# Reading a Minibinder Interface on FepB, One Replacement at a Time

The target is FepB, the ferric enterobactin-binding periplasmic protein from *Klebsiella*.

Target sequence: MTIKSWQTLLTQLGQITGHEQQASARIADFNKQLVSLKEKMKLPPQPVTALVYTAAAHSANIWTPESAQGQMLEQLGFSLATLPGGLPASHSQGKRHDIVQLGGENLAAGLNGQSLFLFAGDQKDADAIYANPLLAHLPAVAGKRVYPLGTETFRLDYYSALLVLQRLSSLFG

Starting minibinder sequence: HHRLSRRRLRLINRALGRVVNELELIFGDLRFAAERLRRLRRVVIRWFRDHPDIPEEYIGDYIVEQVIAFLRDEARAAQ

Predicted complex (target, then binder):
């Protein structure tokens, strides 16, 4: 399955339902809000790592530059941290290229950004990272730069993408 | 043949509700009244029963594809 952006999917839905203008208007409105935020935002230390953290599984899903989540951050002016070469990783069924799954001894090496953004998470997830002694040495953890973006932000659609913008505005705008 | 776990059903229902809410808010003339929503949900649940090995992180993406297919089928039937 090829992962499509929420903008592509919304455009398709607009075409099928005869709502082409409403679809394009929502995409244009999102882009306007993104540009407005980019112009006023004061960025945290760079580069950043975007992830979903699963404390119970001792694992994280790292959003790559091929992900909508990574691309949205790059559009806003964030630089995505590059994962170290040779890091053993897995993909669900080997088919999802927008995520790199890391766990166990490889988890700390994958959280190499100066700031961490937690998708699909809230303060409880950030607290779990801060409480993990195996992660305490990481610059973002030691510096308390772990920023949850909301529990509804795993998959980006129009509303969750706006929630990310709103959260980033609250943090850095 | 395969039964969906309670957790997997919860994830499917949550993701489907989210897509439906988004569409109704964005496309103001589009409504998933109770009967239409039941038909959509039945199609979605049956699809996931036929594909039990779909990883949890793909559920949302597949639900959107099934909603697209459902709406395409409705549009074809209305012509």
């Amino acid at each position: 399955m090829t992962i499509k952006s929420w903008q592509t999917l919304l455009t398709q839905l607009g075409q099928i339902t005869g709502h082409e203008q409403q679809a394009s208007a929502r995409i244009a409105d999102f882009n306007k809000q993104l540009v407005s935020l980019k112009e006023k935002m004061k960025l945290p230390p760079q580069p950043v790592t975007a992830l979903v953290y699963t404390a119970a599984a001792h694992s994280a899903n790292i959003w790559t530059p091929e992900s909508a989540q990574g691309q949205m951050l790059e559009q806003l002016g964030f630089s995505l941290a590059t994962l170290p070469g040779g890091l053993p990783a897995s993909h669900s069924q080997g088919k999802r290229h927008d995520i790199v799954q890391l766990g166990g001894e490889n988890l700390a090496a994958g959280l190499n950004g100066q700031s961490l953004f937690l998708f699909a998470g809230d303060q409880k997830d950030a607290d779990a990272i801060y409480a993990n002694p195996l992660l305490a040495h990481l610059p973002a953890v030691a510096g308390k730069r772990v920023y949850p973006l909301g529990t509804e932000t795993f998959r980006l659609d129009y509303y969750s993408a706006l929630l990310v913008l709103q959260r980033l505005s609250s943090l850095f705008g | 043949h395969h039964r969906l776990s309670r957790r997997r059903l919860r994830l499917i229902n949550r993701a489907l509700g989210r897509v439906v809410n988004e569409l109704e808010l964005i496309f103001g003339d589009l409504r998933f009244a109770a009967e239409r929503l039941r038909r959509l949900r039945r199609v979605v649940i049956r699809w996931f029963r036929d594909h039990p090995d779909i990883p949890e992180e793909y559920i949302g993406d597949y639900i959107v594809e099934q909603v697209i297919a459902f709406l395409r089928d409705e549009a074809r039937a209305a012509q």

Every structure and every binding effect described here is computed, not measured, and would need experiments to confirm it.

## 1. F27R/Y58S

On the binder's first helix, F27 lies among the target's L10, L13, G14, H19, Q22 and A23. On its third helix, Y58 rests against the target's I3 and R96. What happens if F27 becomes arginine and Y58 becomes serine?

The candidate is predicted to bind far worse than the reference, which here is the starting design. R27 keeps only H19 from F27's wide set of neighbors, while S58 hydrogen-bonds to R96 but no longer covers I3. A likely reason is that a charged chain is a poor substitute for an aromatic ring on a largely greasy surface. The starting design remains the reference.

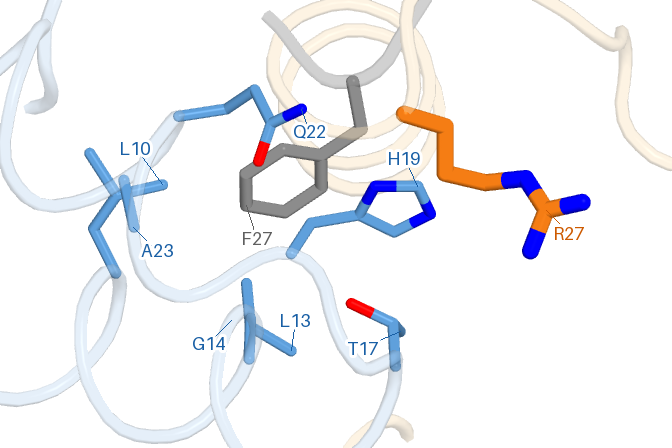
Close-up of F27R, with the old side chain in gray, the new one in orange and target residues including L10, L13, H19 and Q22 in blue. Each close-up shows one of several predicted models, with close polar atoms joined by dashes; the text follows the consensus of the predictions, so the two can differ.

## 2. D61P/L71Y

D61, on the third helix, touches the target's I3 and forms salt bridges with its R96 and R155. L71, further along that helix, only grazes L13, I16 and T17. Can D61 give way to proline while L71 becomes the larger, aromatic tyrosine?

Predicted binding falls a long way, and the reference stays put. The model no longer places either new residue with confidence, so there are no new contacts to interpret. Proline has no charge with which to replace the salt bridges, which probably contributes, though the share owed to L71Y is unknown.

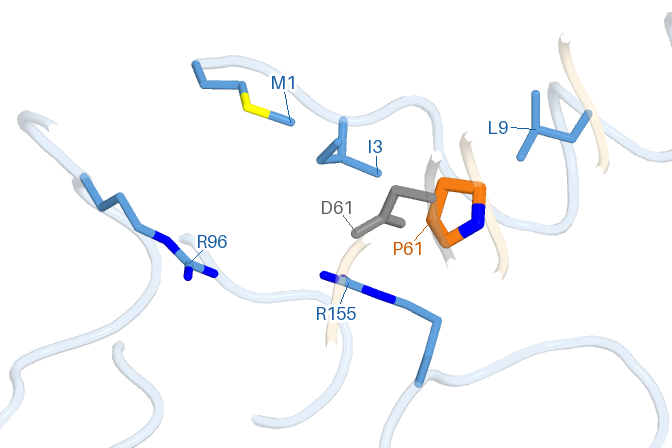
Close-up of D61P, with the target's M1, I3, L9, R96 and R155.

## 3. D29N/R72D

D29 sits in the loop after the first helix, just brushing the target's H19. R72, near the end of the third helix, lies along I16. Does it matter if D29 loses its charge and R72 reverses its own?

It seems to matter greatly: this candidate is predicted to bind far worse, and the reference is unchanged. N29 actually settles more firmly against H19, but D72 has only a marginal touch on I16, and the binder's E65 loses its salt bridge to the target's K4. Aspartate is shorter than arginine, which may explain the weaker cover over I16.

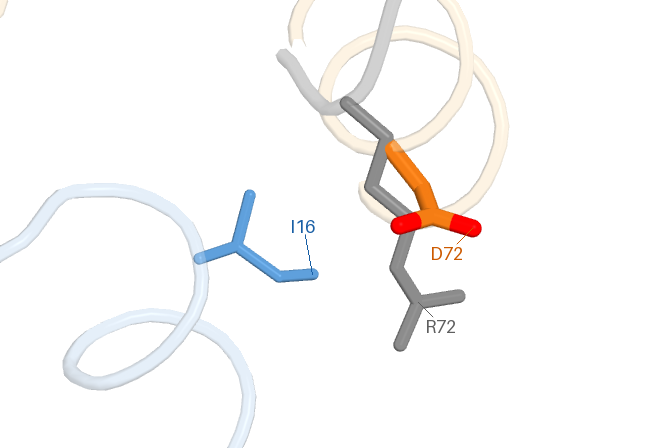
Close-up of R72D, with the target's I16.

## 4. R14H/I26V

R14, on the first helix, has no steady partner on the target. I26, on the same helix, packs against L10, R26, Y158 and Y159. Would histidine at 14 and the slightly smaller valine at 26 help or hurt?

The pair is predicted to bind better, so both replacements are carried forward in a new reference. H14 now hydrogen-bonds to the target's E152. V26 keeps L10, R26 and Y158 but gives up Y159, and the binder's D29 gains a hydrogen bond to H19. The new polar contact at 14 may be part of the gain, but the two replacements were not tested apart.

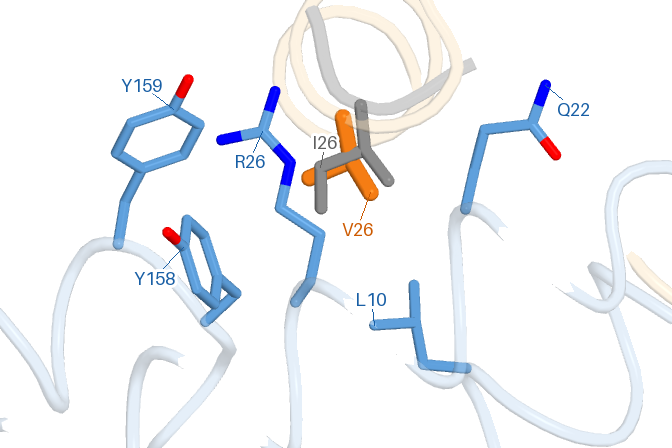
Close-up of I26V, with the target's L10, Q22, R26, Y158 and Y159.

## 5. L23E/I68T

Two greasy residues from different helices meet near the same spot: L23 on the first helix packs against the target's L13, and I68 on the third packs against L13 and I16. Can this area accept a charged glutamate at 23 and a polar threonine at 68?

The prediction is a much weaker binder, and the reference holds. Neither new residue is placed confidently, so the details are lost. The simplest inference is that L13 and I16 favor greasy partners over charged or polar ones.

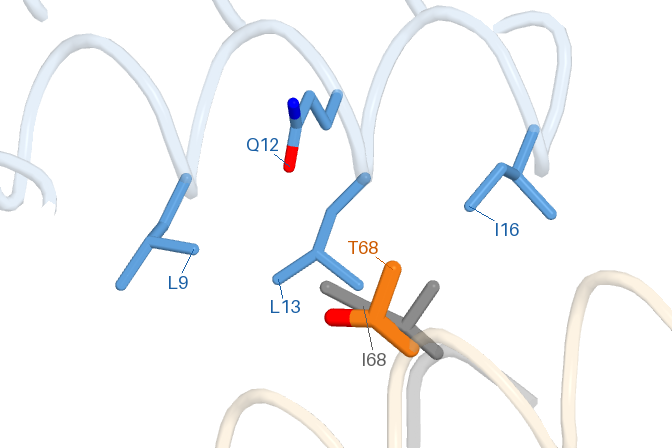
Close-up of I68T, with the target's L9, Q12, L13 and I16.

## 6. E22K/F27H

E22, on the first helix, presents an awkward case: it sits close to the target's D157, a like charge, yet its side chain also hydrogen-bonds to the backbone of Y158. F27 still has its broad set of neighbors, from L10 to A23. What if lysine removes the clash of charges while F27 becomes histidine, another ring?

Despite the appealing logic, the candidate is predicted to bind far worse, leaving the reference in place. K22 does form a salt bridge with D157 and reaches L9 and L10, but H27 touches only T17 and H19. Histidine's smaller, more polar ring probably covers the greasy surface poorly, and the new salt bridge does not make up for the combined change.

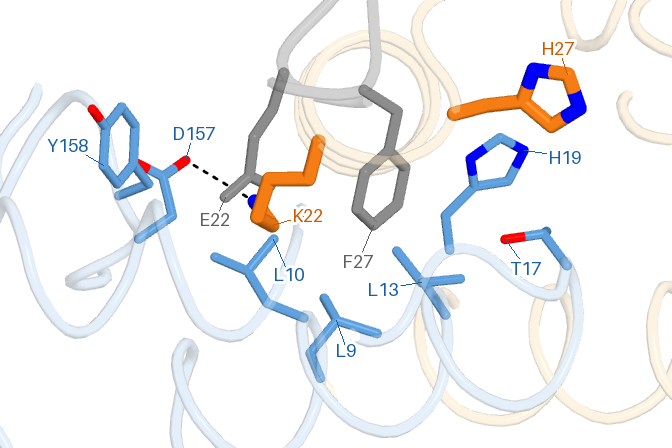
Close-up of F27H and E22K, with target residues including L10, L13, H19, D157 and Y158.

## 7. E65D/I68V

On the third helix, E65 forms a salt bridge with the target's K4, and I68 packs against L13 and I16. Both replacements are conservative, each keeping the chemistry but trimming the side chain. Is the kind of residue enough, or does size count too?

Here the candidate is predicted to bind worse, though not drastically so, and the reference stays. D65 loses K4 and merely grazes M1, while V68 keeps L13 but not I16. Both losses are consistent with side chains that are now too short.

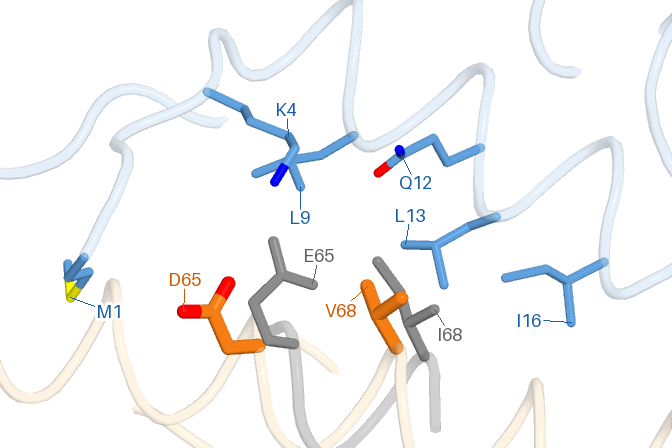
Close-up of I68V and E65D, with the target's M1, K4, L9, Q12, L13 and I16.

## 8. V26D/V64Y

V26 packs against the target's L10, R26 and Y158, and V64, on the third helix, sits against L9. Could an acid at 26 pair with R26 while a tyrosine at 64 covers more surface?

Both things happen in the model, and yet binding is predicted to be far worse, so the reference does not move. D26 forms a salt bridge with R26 and a hydrogen bond with Y159; Y64 reaches L9, L13 and R155. But D26 no longer packs on L10, and hydrogen bonds made elsewhere by the binder's H14 and E22 disappear. A charged group is probably a poor exchange for valine beside L10.

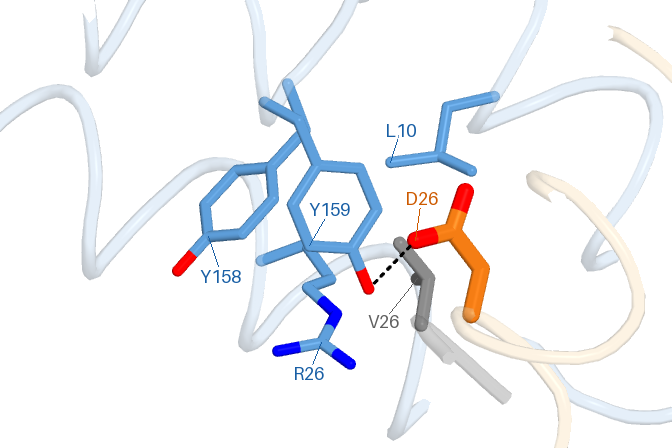
Close-up of V26D, with the target's L10, R26, Y158 and Y159.

## 9. H14W/I54T

H14 hydrogen-bonds to the target's E152. I54, in the loop before the third helix, has no steady contact. Would a large tryptophan at 14 find more to hold, with threonine at 54?

Predicted binding drops sharply, and the reference is kept. W14 finds no steady partner at all, and T54 touches nothing, just as I54 did. Contacts made by the binder's D29, Y58 and E65 are lost as well. Tryptophan's bulk may not suit this position, but the contacts do not explain why the damage spreads so far.

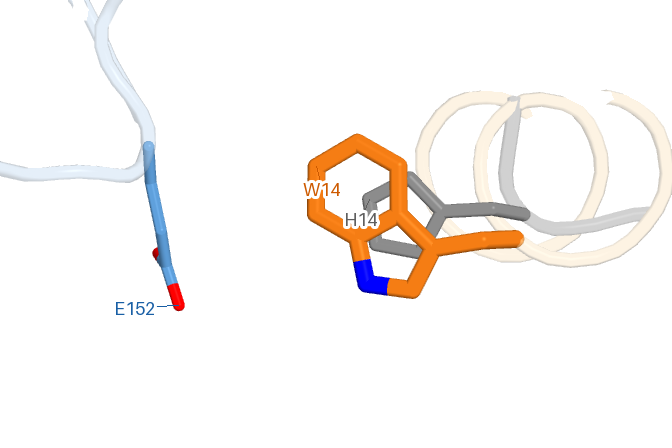
Close-up of H14W, with the target's E152.

## 10. D61S/A75G

In the current reference, D61 packs against the target's M1 and I3, close to the positively charged R96 and R155. A75, late in the third helix, barely meets I16. Can D61 shrink to an uncharged serine while A75 becomes glycine?

This candidate, too, is predicted to bind far worse, and the reference stands. S61 has only a slight touch on R155, and G75 has no steady contact. Y58 gains a hydrogen bond to R96, but H14 loses its bond to E152. Serine is smaller than aspartate and has no charge to offer the nearby arginines, a likely part of the loss.

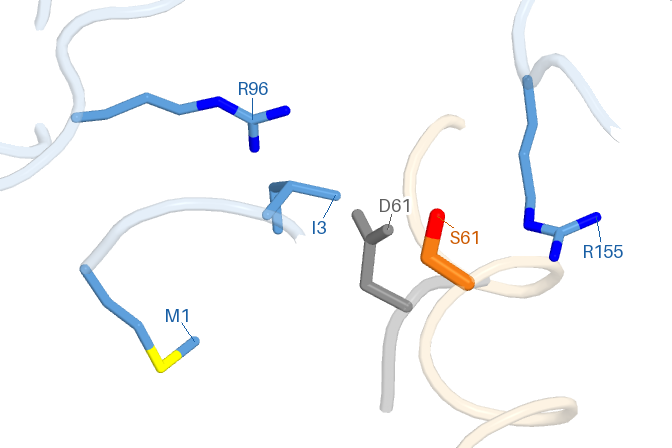
Close-up of D61S, with the target's M1, I3, R96 and R155.

## 11. Y62L/R72L

Y62 packs on the target's M1 and R72 on I16, both from the third helix. Since both neighbors are greasy, should leucine serve at each position?

The prediction says otherwise: binding is far worse, and the reference is retained. Oddly, L62 still packs on M1 and L72 still packs on I16, and D61 even gains a salt bridge with R155. The contacts do not explain this result. It is a reminder that keeping the same neighbors does not guarantee the same predicted binding.

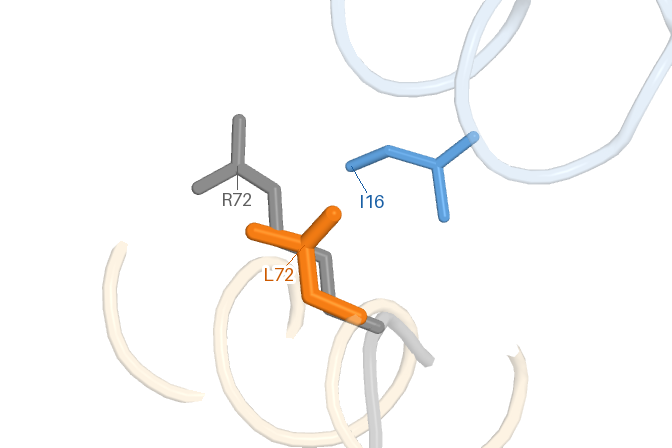
Close-up of R72L, with the target's I16.

## 12. E65T/R72D

E65 holds the target's K4 through a salt bridge, and R72 lies against I16. How much is lost if threonine removes the first charge and aspartate reverses the second?

The candidate is predicted to bind worse, and the reference remains. T65 has no steady contact, while D72 still packs on I16. Uncharged threonine cannot form a salt bridge with K4, which probably accounts for some of the drop. The loss is milder than when R72D was paired with D29N in the starting design.

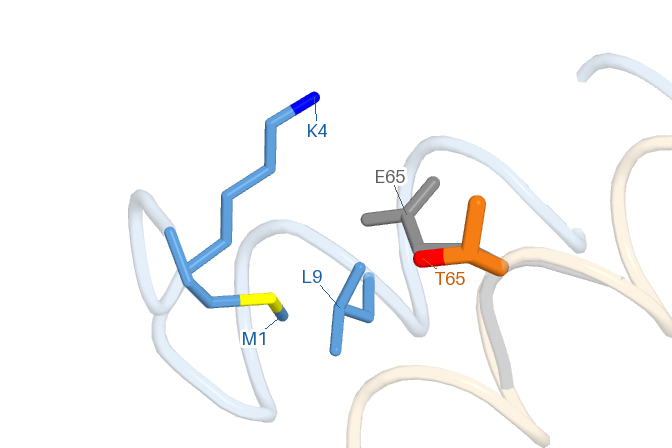
Close-up of E65T, with the target's M1, K4 and L9.

## 13. R18Q/P55L

R18, on the first helix, is heavily engaged: it forms salt bridges with the target's E152 and D157 and hydrogen-bonds to the backbone of E152 and R155. P55, in the loop before the third helix, packs on Q93. Can glutamine, still polar, stand in for the arginine while leucine replaces the proline?

Binding is predicted to be far worse, so nothing is carried forward. Q18 retains a hydrogen bond to E152, but no salt bridge; L55 shifts from Q93 to S92. Glutamine's lack of charge is the probable weakness at a site lined with two acids.

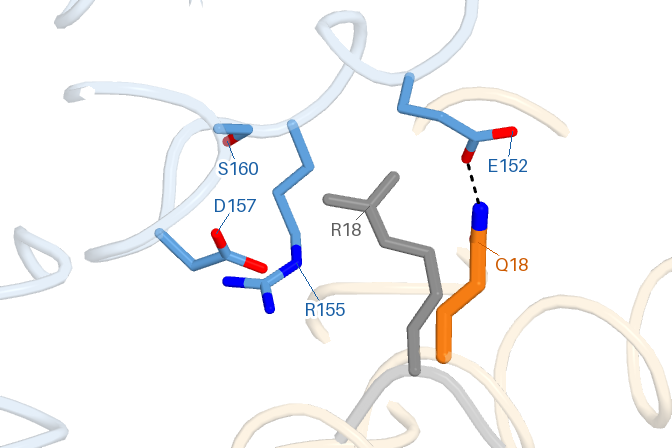
Close-up of R18Q, with the target's E152, R155, D157 and S160.

## 14. E65D/R72F

E65 pairs with K4 and R72 covers I16, as before. Would the shorter acid at 65 be tolerated if an aromatic phenylalanine sat at 72?

No: the candidate is predicted to bind far worse, and the reference is untouched. D65 again falls short of K4, only skimming M1, and F72 hardly meets I16. D61 gains a salt bridge with R155, without rescuing the design. The shorter acid's lost reach is a plausible contributor, but the effect of R72F cannot be separated from it.

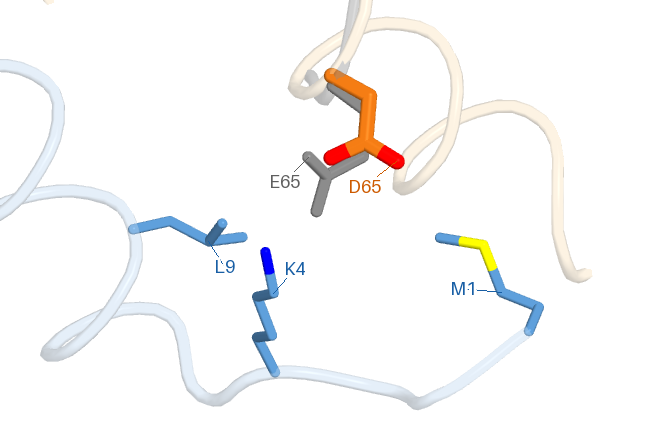
Close-up of E65D, with the target's M1, K4 and L9.

## 15. H1G/E57M

H1, at the binder's start, touches nothing steadily. E57, at the beginning of the third helix, hydrogen-bonds to the target's H91, packs on F154 and makes a backbone hydrogen bond to R96. What if glycine takes position 1 and E57 trades its charge for methionine's greasy chain?

This candidate is predicted to bind better and becomes the new reference, with both replacements kept. M57 gives up H91 but packs on Q93, R96 and F154, and its backbone bond to R96 survives. G1 still has no steady contact. Methionine's greasy side chain probably suits F154 better than a charged one.

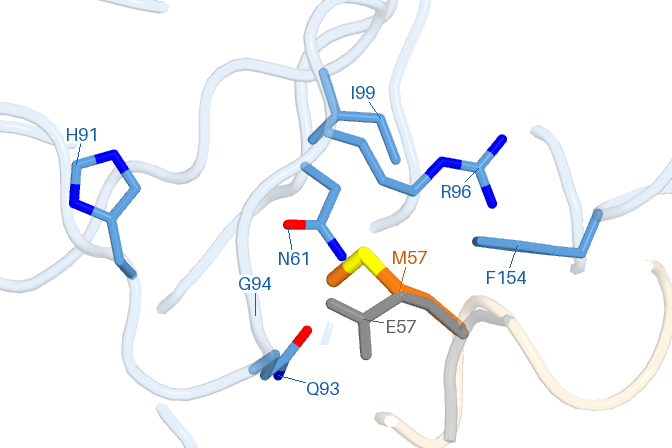
Close-up of E57M, with target residues including H91, Q93, R96 and F154.

## 16. E22L/V26Q

E22 still sits near D157 while bonding to the backbone of Y158, and V26 still packs on L10, R26 and Y158. Is it better to make 22 greasy and 26 polar?

The swap is predicted to bind worse, and the reference is kept. L22 packs on D157 and Y159 but cannot make E22's hydrogen bond. Q26 retains only a backbone hydrogen bond to R26, losing its packing on L10 and Y158. Polar glutamine is probably a weaker match than valine for that greasy contact.

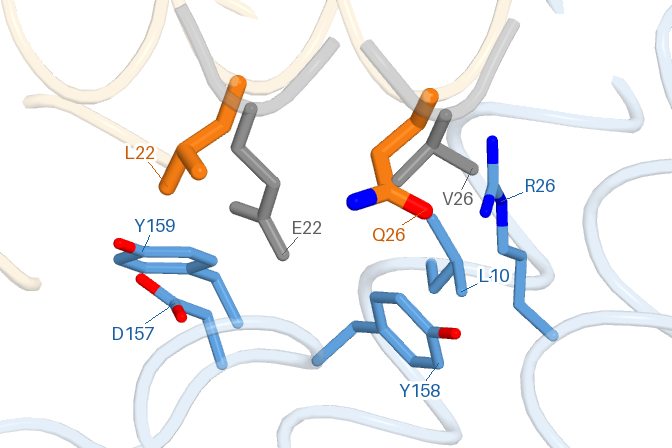
Close-up of V26Q and E22L, with the target's L10, R26, D157, Y158 and Y159.

## The resulting design

The best design by prediction is the starting minibinder with H1G, R14H, I26V and E57M.

Final minibinder sequence: GHRLSRRRLRLINHALGRVVNELELVFGDLRFAAERLRRLRRVVIRWFRDHPDIPEMYIGDYIVEQVIAFLRDEARAAQ

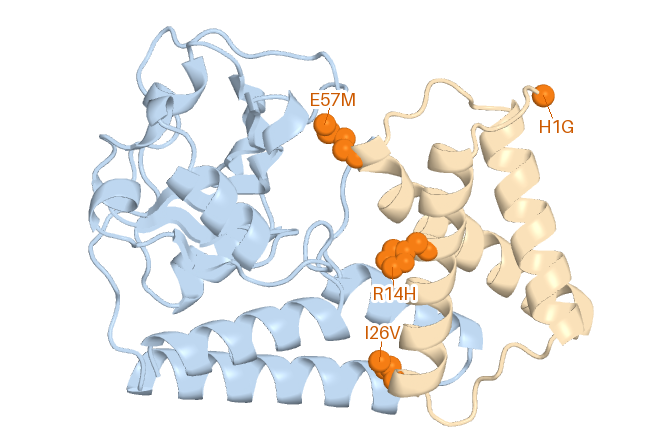
The whole final complex, with the target in pale blue, the binder in pale orange and the side chains that differ from the start as orange spheres.

## What this target wants from a binder

The predictions favor a greasy core flanked by well-placed charges. On the first helix, F27 should stay a large, greasy aromatic: arginine and histidine both appear in much weaker candidates. Position 26 favors a compact greasy residue such as valine, not aspartate or glutamine. L23 and I68 together suit the area around the target's L13 and I16, where polar or shortened replacements coincide with losses.

Among the charges, R18 faces the target's E152 and D157, D61 lies near its R96 and R155, and E65 reaches K4. Keep the charge at each, and at 65 keep glutamate's length as well. E22 is best left alone despite its acidic neighbor, since lysine and leucine both appear in weaker candidates. Histidine at 14 and methionine at 57 each arrived in an improved pair, so they are reasonable choices, not proven causes.

R72 deserves caution: aspartate, leucine and phenylalanine all accompany losses, but the contacts give no single reason. Nearly every replacement was tested with a partner, so these lessons are leads to test one position at a time.